Nanobody variants against a Magnetofaba australis hemerythrin-like protein

A helical tyrosine, lying beside an arginine and a methionine, marked the nanobody's site on the target, the hemerythrin-like metal-binding protein of Magnetofaba australis. All structures and binding outcomes described here were computed, not measured.

Target sequence: MLDIDVIDLQHAVLFDLIELMQEGESDVEMCINTLGRYTAMHFKFEESLMRSERYVEHPQHLEMHQEFEARSVQFKQELQQAQSPEARATLLNEVLVFVRDWLIKHIDKVDRHLFSDKNLYTLPSE

Starting nanobody sequence: EVQLVESGGGLVQPGGSLRLSCAASGVSFIVPATGWFRQAPGKGREFVATHYTNRGGVRTNYADSVKGRFTISRDNAGNSVYLQMNSLRAEDTAVYYCLFLVEVLTSNPYFGMYWGQGTQVTVSS

Predicted structure:
Amino acid sequence: MLDIDVIDLQHAVLFDLIELMQEGESDVEMCINTLGRYTAMHFKFEESLMRSERYVEHPQHLEMHQEFEARSVQFKQELQQAQSPEARATLLNEVLVFVRDWLIKHIDKVDRHLFSDKNLYTLPSE
Amino acid sequence: EVQLVESGGGLVQPGGSLRLSCAASGVSFIVPATGWFRQAPGKGREFVATHYTNRGGVRTNYADSVKGRFTISRDNAGNSVYLQMNSLRAEDTAVYYCLFLVEVLTSNPYFGMYWGQGTQVTVSS
């Protein structure tokens, strides 16, 4: 219940960040790093909430986070290879499409299923 | 680092009103989202209201149990969030916590979630 509303807020902010990066003239490396830092906070919150609620951590949930993180490593490697402004802009668009699509699937298939369960009643402390 | 201070709680009769405040202070930061949550004795912490700002404007959400009675707002210049609580009921009795989602603007920026220490609201005749 509470976890769903906090998670929904974090998702809304992530969608807004994606939109701002698509519209903006932001530095590509900064955008990729910002998304990485935000998703790291988001994944840590979700995993911590599952532990503190005594909810049995679902292996598929963790696997999706690990797959996202593996793809993030690949994006950083591709960034090192993208030397022209055009190649970097193309890479950013690929990153933003991936993050958006992944997030939609994550919400619809895993987070809503796991966090709609009535077993999640308390927030982690700071 | 970032510190949150809630205020405005207290004892009030049913039908009364209270206004909660939460102020953030600390290092340089941006606050994309804020909210209010509450915890009654023996229960889990539950959502009350959230407020976030994007380029398309301000968005607010409320728990069904408080819609029409509670209003979340935020000052434009500061890092404060408010919860106006009207038509209070006994079931609103709880410790209320503010929540800030922030981007901390140090040399290595990061995102964090910060909770206040809580302020007691008691609705009793």
């Amino acid at each position: 219940m509470l976890d769903i509303d906090v998670i929904d807020l974090q998702h809304a902010v992530l969608f807004d960040l994606i939109e701002l990066m698509q519209e903006g003239e932001s530095d590509v490396e900064m955008c990729i790093n910002t998304l990485g830092r935000y998703t790291a906070m988001h994944f840590k919150f979700e995993e911590s909430l599952m532990r503190s609620e005594r909810y049995v951590e679902h292996p598929q949930h963790l696997e999706m986070h690990q797959e996202f993180e593996a793809r993030s490593v690949q994006f950083k490697q591709e960034l090192q290879q993208a030397q022209s402004p055009e190649a970097r802009a193309t890479l950013l668009n690929e990153v933003l499409v991936f993050v958006r699509d992944w997030l939609i699937k994550h919400i619809d298939k895993v987070d809503r299923h796991l966090f709609s369960d009535k077993n999640l009643y308390t927030l982690p402390s700071e | 680092e970032v510190q949150l201070v809630e205020s405005g709680g207290g004892l009030v009769q049913p039908g009364g009103s209270l206004r909660l405040s939460c102020a953030a202070s600390g290092v340089s930061f941006i606050v994309p989202a804020t909210g209010w949550f509450r915890q009654a004795p023996g229960k889990g912490r539950e959502f009350v209201a959230t407020h976030y700002t994007n380029r398309g404007g301000v968005r607010t959400n409320y728990a069904d149990s408080v819609k029409g009675r509670f209003t979340i707002s935020r000052d434009n210049a500061g890092n404060s969030v408010y919860l106006q609580m009207n038509s209070l009921r006994a079931e609103d009795t709880a410790v209320y916590y503010c929540l800030f989602l922030v981007e901390v603007l140090t040399s290595n920026p990061y995102f964090g979630m910060y909770w206040g220490q809580g302020t007691q609201v008691t609705v009793s005749s």

Numbering ran sequentially along each chain, without an antibody scheme. Every replacement was made in the binder, on the current lead, which at first was the starting nanobody.

1. The first variant combined L to F at position 99 with F to Y at position 111, both in CDR3. L99 had grazed target V6, while F111 lay against target T34, R37, Y38 and M41. The pair was predicted to underperform the current lead. No reliable pose emerged, but the added hydroxyl may have suited that partly nonpolar patch poorly.

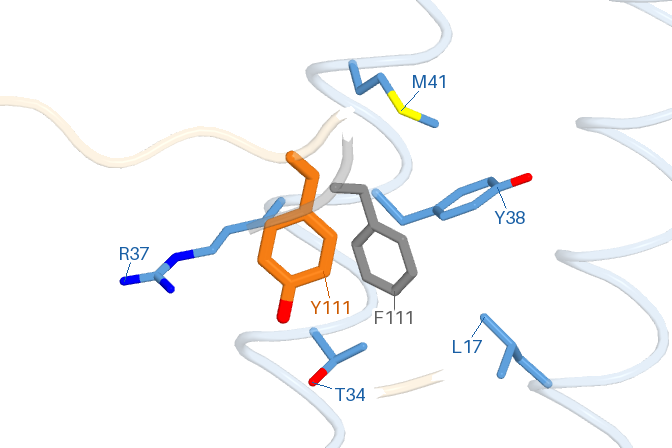
F to Y at position 111, with the old side chain gray, the new one orange, and target L17, T34, R37, Y38 and M41 blue. In every panel, a dashed line is a polar contact in that particular model; the text follows the consensus of the predictions, so the two can differ.

2. Y to I at position 52 (CDR2) came with E to I at position 103 (CDR3). Y52 had rested on target L9 and A12, and E103 had skimmed target T34. Binding was expected to decrease sharply. The complex could not be placed confidently; possibly the shorter, branched isoleucine failed to cover the surface that tyrosine had reached.

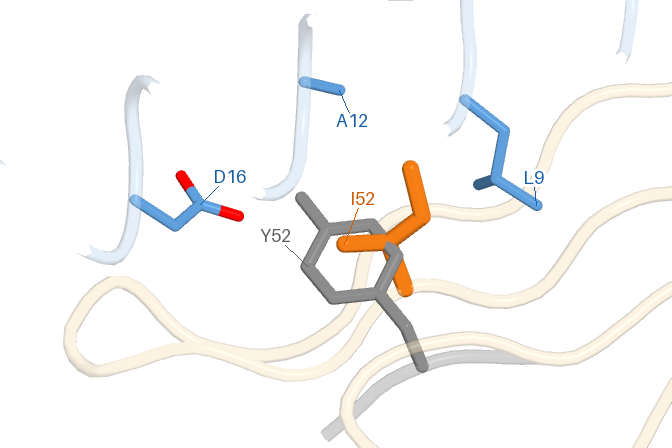
Y to I at position 52, beside target L9, A12 and D16.

3. In CDR3, L to S at position 101 accompanied Y to R at position 110. L101 had contacted target Q10 and Y38, and Y110 had brushed target R37. The combination appeared strongly unfavorable to predicted binding. Its pose was uncertain, leaving lost nonpolar contact and repulsion from target R37 as plausible causes.

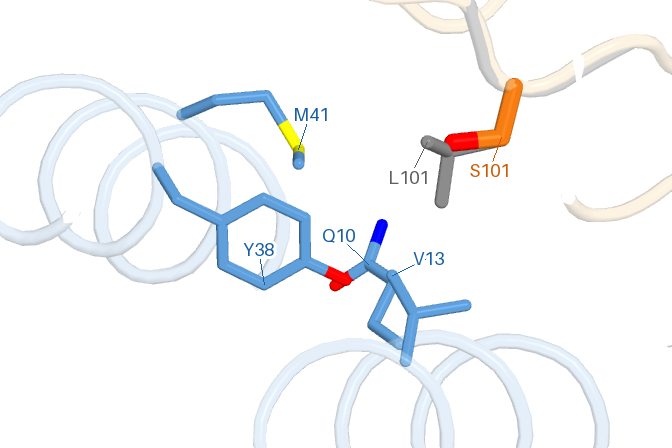
L to S at position 101, overlaid on the earlier pose with target Q10, V13, Y38 and M41.

4. P to L at position 109 was paired with F to D at position 111. In CDR3, P109 had leaned on target R37 and hydrogen-bonded to it through the backbone, while F111 covered the target's Y38 patch. Introducing both lowered predicted binding greatly. No dependable pose resulted, though burying a carboxylate in place of an aromatic ring would probably be costly.

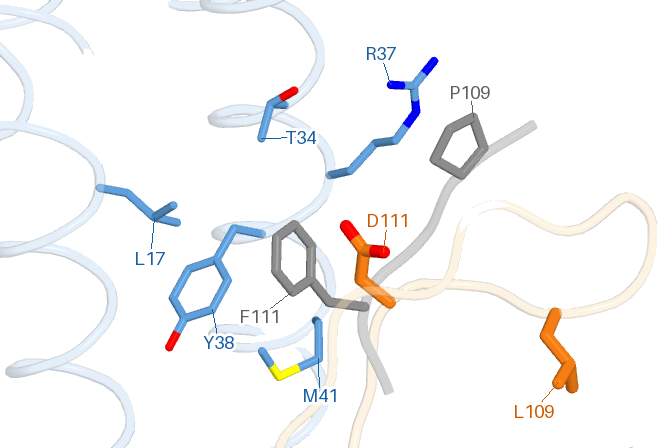
P to L at position 109 and F to D at position 111, overlaid on the earlier pose with target T34, R37, Y38 and M41.

5. A to F at position 33 (CDR1) joined T to D at position 50 (CDR2). Both original residues had sat against target L9. Following these replacements, the modelled complex showed severely impaired binding. The new contacts were unresolved, but either a bulky ring or a charge could have disturbed the fit around that leucine.

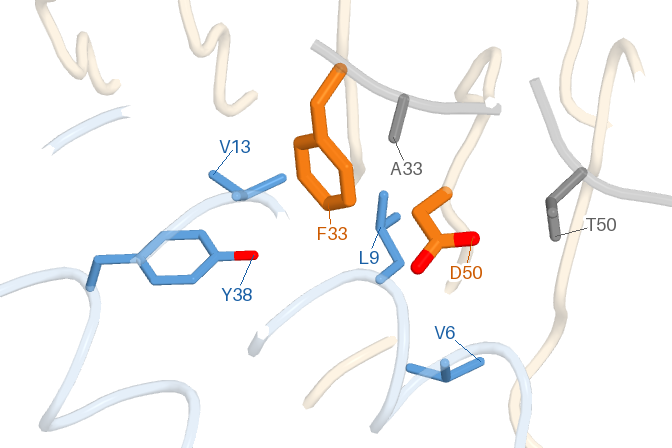
A to F at position 33 and T to D at position 50, near target V6, L9, V13 and Y38.

6. E to A at position 103 and Y to S at position 110 shortened two residues that had only grazed target T34 and R37, respectively. Relative to the current lead, they weakened the predicted association. No trustworthy pose was obtained, and such light original contacts did not explain the loss.

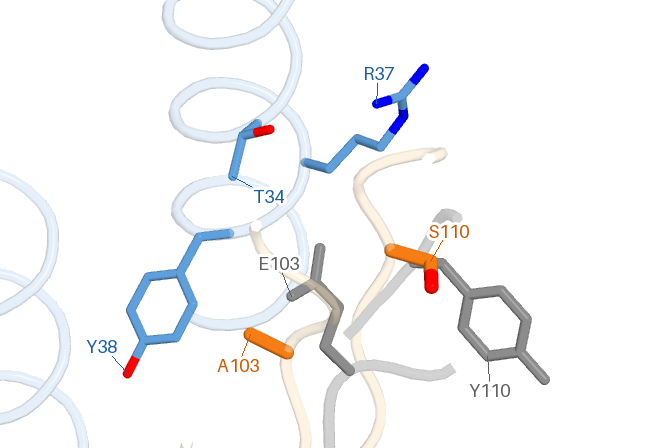
E to A at position 103 and Y to S at position 110, overlaid on the earlier pose with target T34, R37 and Y38.

7. T to E at position 50 came with L to N at position 101. T50 had touched target L9, and L101 had met target Q10 and Y38. In predicted binding, the variant fell short of the current lead. Its placement was uncertain, though both replacements put more polar groups where nonpolar contact was probably useful.

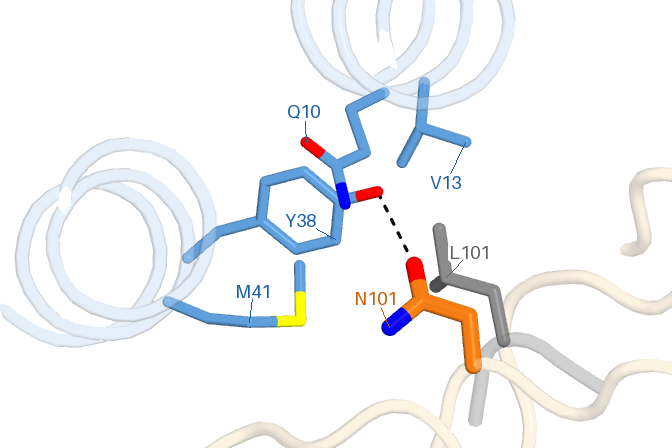
L to N at position 101, with target Q10, V13, Y38 and M41.

8. P to L at position 32 (CDR1) accompanied G to K at position 56 (CDR2). P32 had rested on target V13, whereas G56 had no steady partner. Binding was expected to increase, and this variant became the current lead. L32 kept the V13 contact, K56 formed a salt bridge with target E19, and the pose shifted, with binder M113 now meeting target Q10. The new charge pair offered a likely reason, although neither replacement was tested alone.

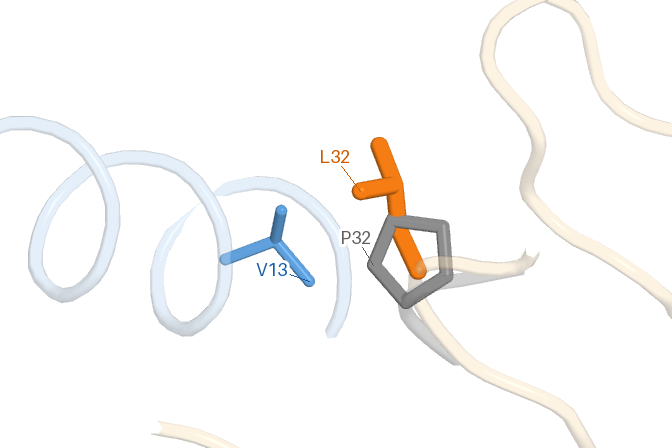
P to L at position 32, beside target V13.

9. L to I at position 32 was combined with R to L at position 55 (CDR2). In the current lead, L32 touched target V13 and R55 lay along target L20. The pair seemed unfavorable to modelled binding. Both contacts survived, so they did not explain the decline; removing a positive charge near the target's acidic residues may have mattered.

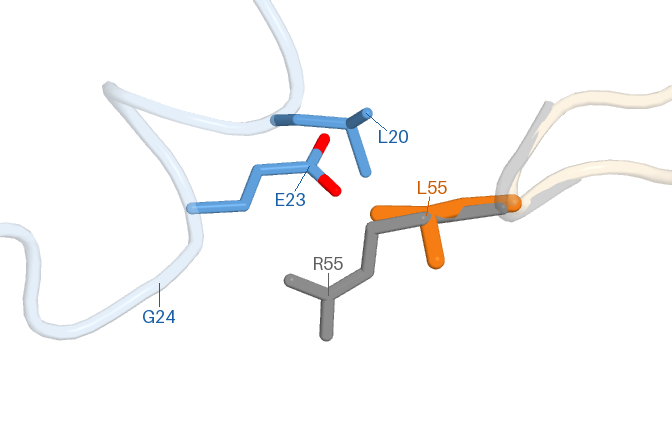
R to L at position 55, with target L20, E23 and G24.

10. R to K at position 55 went with F to W at position 111. R55 had contacted target L20, and F111 target T34, R37, Y38 and M41. Introducing them cut predicted binding steeply. No reliable pose remained. Since lysine preserved the charge, an oversized indole was a reasonable suspect, though unproven.

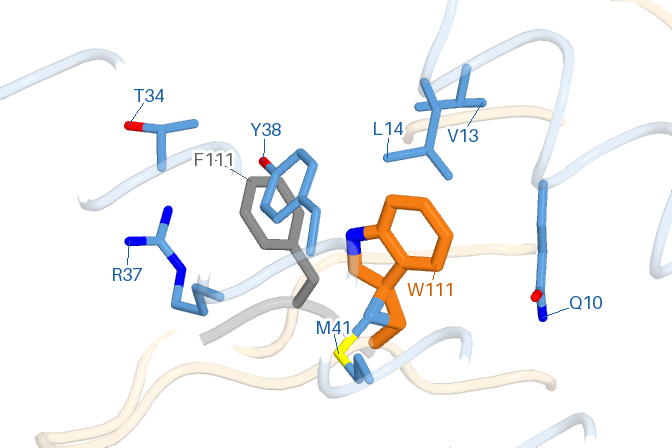
F to W at position 111, among target residues including T34, R37, Y38 and M41.

11. L to G at position 101 and F to G at position 111 removed side chains that had met target V13 and the target's Y38 patch, respectively. Afterwards, the computed complex showed much poorer binding. Its geometry was unresolved, but two glycines probably stripped away nonpolar surface and loosened CDR3.

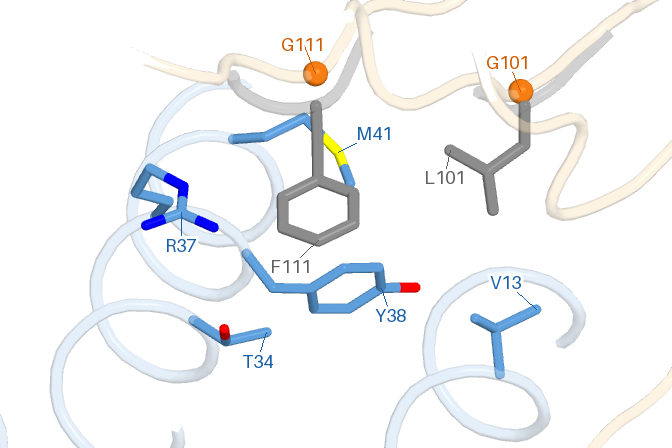
L to G at position 101 and F to G at position 111, overlaid on the earlier pose with target V13, T34, R37, Y38 and M41.

12. L to A at position 32 was paired with P to F at position 109. L32 had covered target V13, and the P109 backbone had hydrogen-bonded to target R37. Compared with the current lead, the pair greatly weakened the predicted association. No pose was dependable; reduced cover of V13 or loss of proline's hold on loop shape could have been responsible.

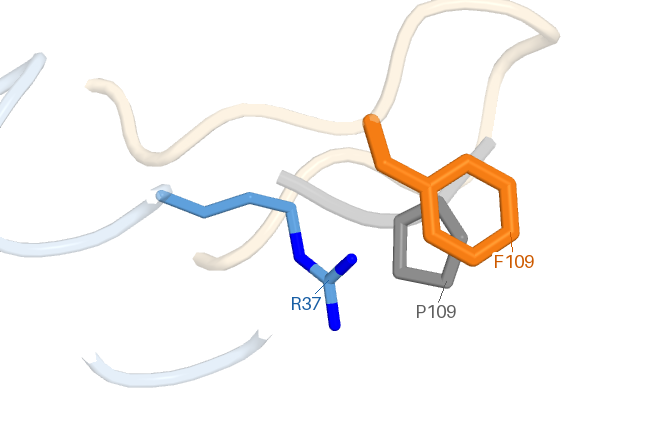
P to F at position 109, beside target R37.

13. In CDR2, Y to R at position 52 joined N to D at position 54. Y52 had touched target A12, while N54 lay against target D16 and hydrogen-bonded to it. The variant was predicted to outperform the current lead and took its place. R52 lay along target L9 and A12 and formed a salt bridge with D16, and binder M113 gained contact with target F45. D54 still touched D16, but placed like charge near it and target E19. Arginine's long stem and charged tip plausibly outweighed that repulsion.

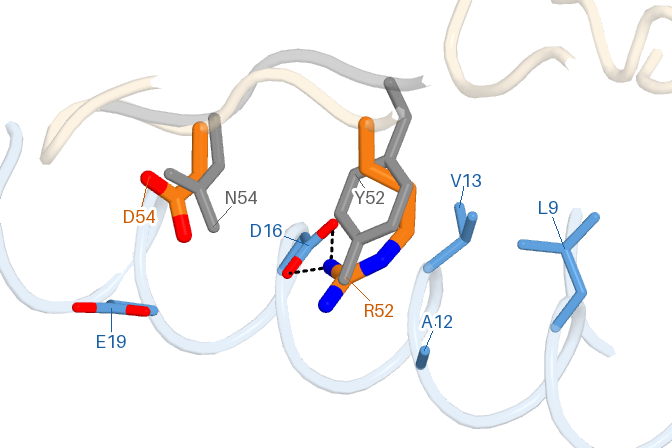
Y to R at position 52 and N to D at position 54, with target L9, A12, V13, D16 and E19.

14. L to G at position 101 accompanied Y to W at position 110. L101 had contacted target Q10 and V13, and Y110 had just reached target R37. Binding was expected to fall far below that of the current lead. The pose was uncertain, but the result fitted a need for nonpolar bulk at position 101, without clearing the tryptophan of blame.

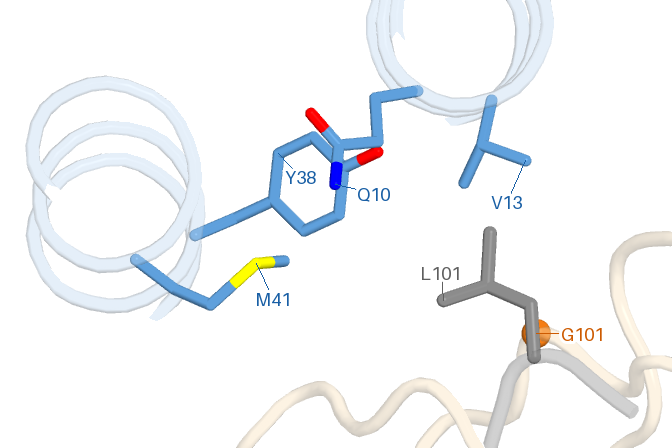
L to G at position 101, near target Q10, V13, Y38 and M41.

15. R to Y at position 52 came with N to S at position 108 (CDR3). R52 had touched target L9 and A12 and paired with D16, whereas N108 had no steady contact. The combination appeared unfavorable to predicted binding. Y52 met target A12 and D16 without a salt bridge, and S108 found no steady partner, which suggested that the lost charge pair mattered.

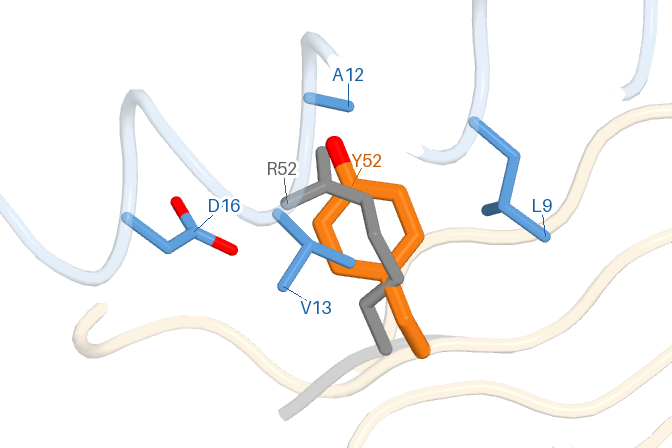
R to Y at position 52, with target L9, A12, V13 and D16.

16. L to M at position 101 was combined with Y to A at position 110. L101 had rested on target Q10 and V13, and Y110 had skimmed target R37. Introducing both lowered predicted binding. M101 reached target L9, Q10, V13 and Y38, and A110 still grazed R37, so the contacts did not explain the drop. Methionine's flexibility or the missing tyrosine ring may have contributed.

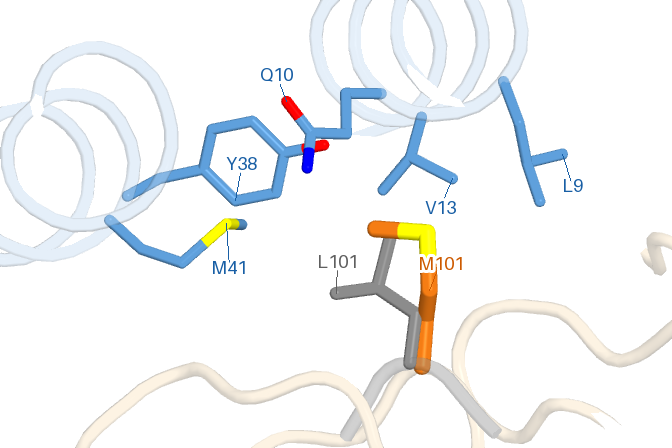
L to M at position 101, with target L9, Q10, V13, Y38 and M41.

The best design overall was variant 13, which carried L32, R52, D54 and K56. It was predicted to bind far better than the starting nanobody, with moderate confidence in the modelled interface.

Final nanobody sequence: EVQLVESGGGLVQPGGSLRLSCAASGVSFIVLATGWFRQAPGKGREFVATHRTDRKGVRTNYADSVKGRFTISRDNAGNSVYLQMNSLRAEDTAVYYCLFLVEVLTSNPYFGMYWGQGTQVTVSS

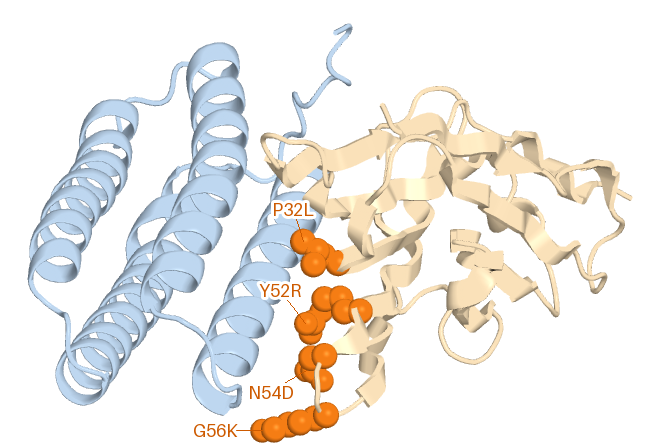
The whole final complex, with the target pale blue, the binder pale orange and side chains that differ from the start as orange spheres.

The predictions favored a binder that offered positive charge to the target's acidic stretch and well-fitted nonpolar groups to the surface beside it. In CDR2, long basic side chains at positions 52, 55 and 56 paired with target D16, E23 and E19, respectively. In CDR3, the preferred residues were phenylalanine at 111 against the target's Y38 patch, leucine at 101 against target Q10 and V13, and proline at 109. Binder L32 covered target V13, and the small, uncharged A33 and T50 accommodated target L9. Binder E103 paired with target R37, while M113 and the framework residues F37, F47 and W115 extended the binder's contact around target D5 and V6.

The predictions disfavored variants that shrank position 101 or made it polar, replaced F111 or Y110, put bulk at 33 or acid at 50, or removed a positive charge from CDR2. Because replacements always came in pairs, these preferences for single positions remained inferences.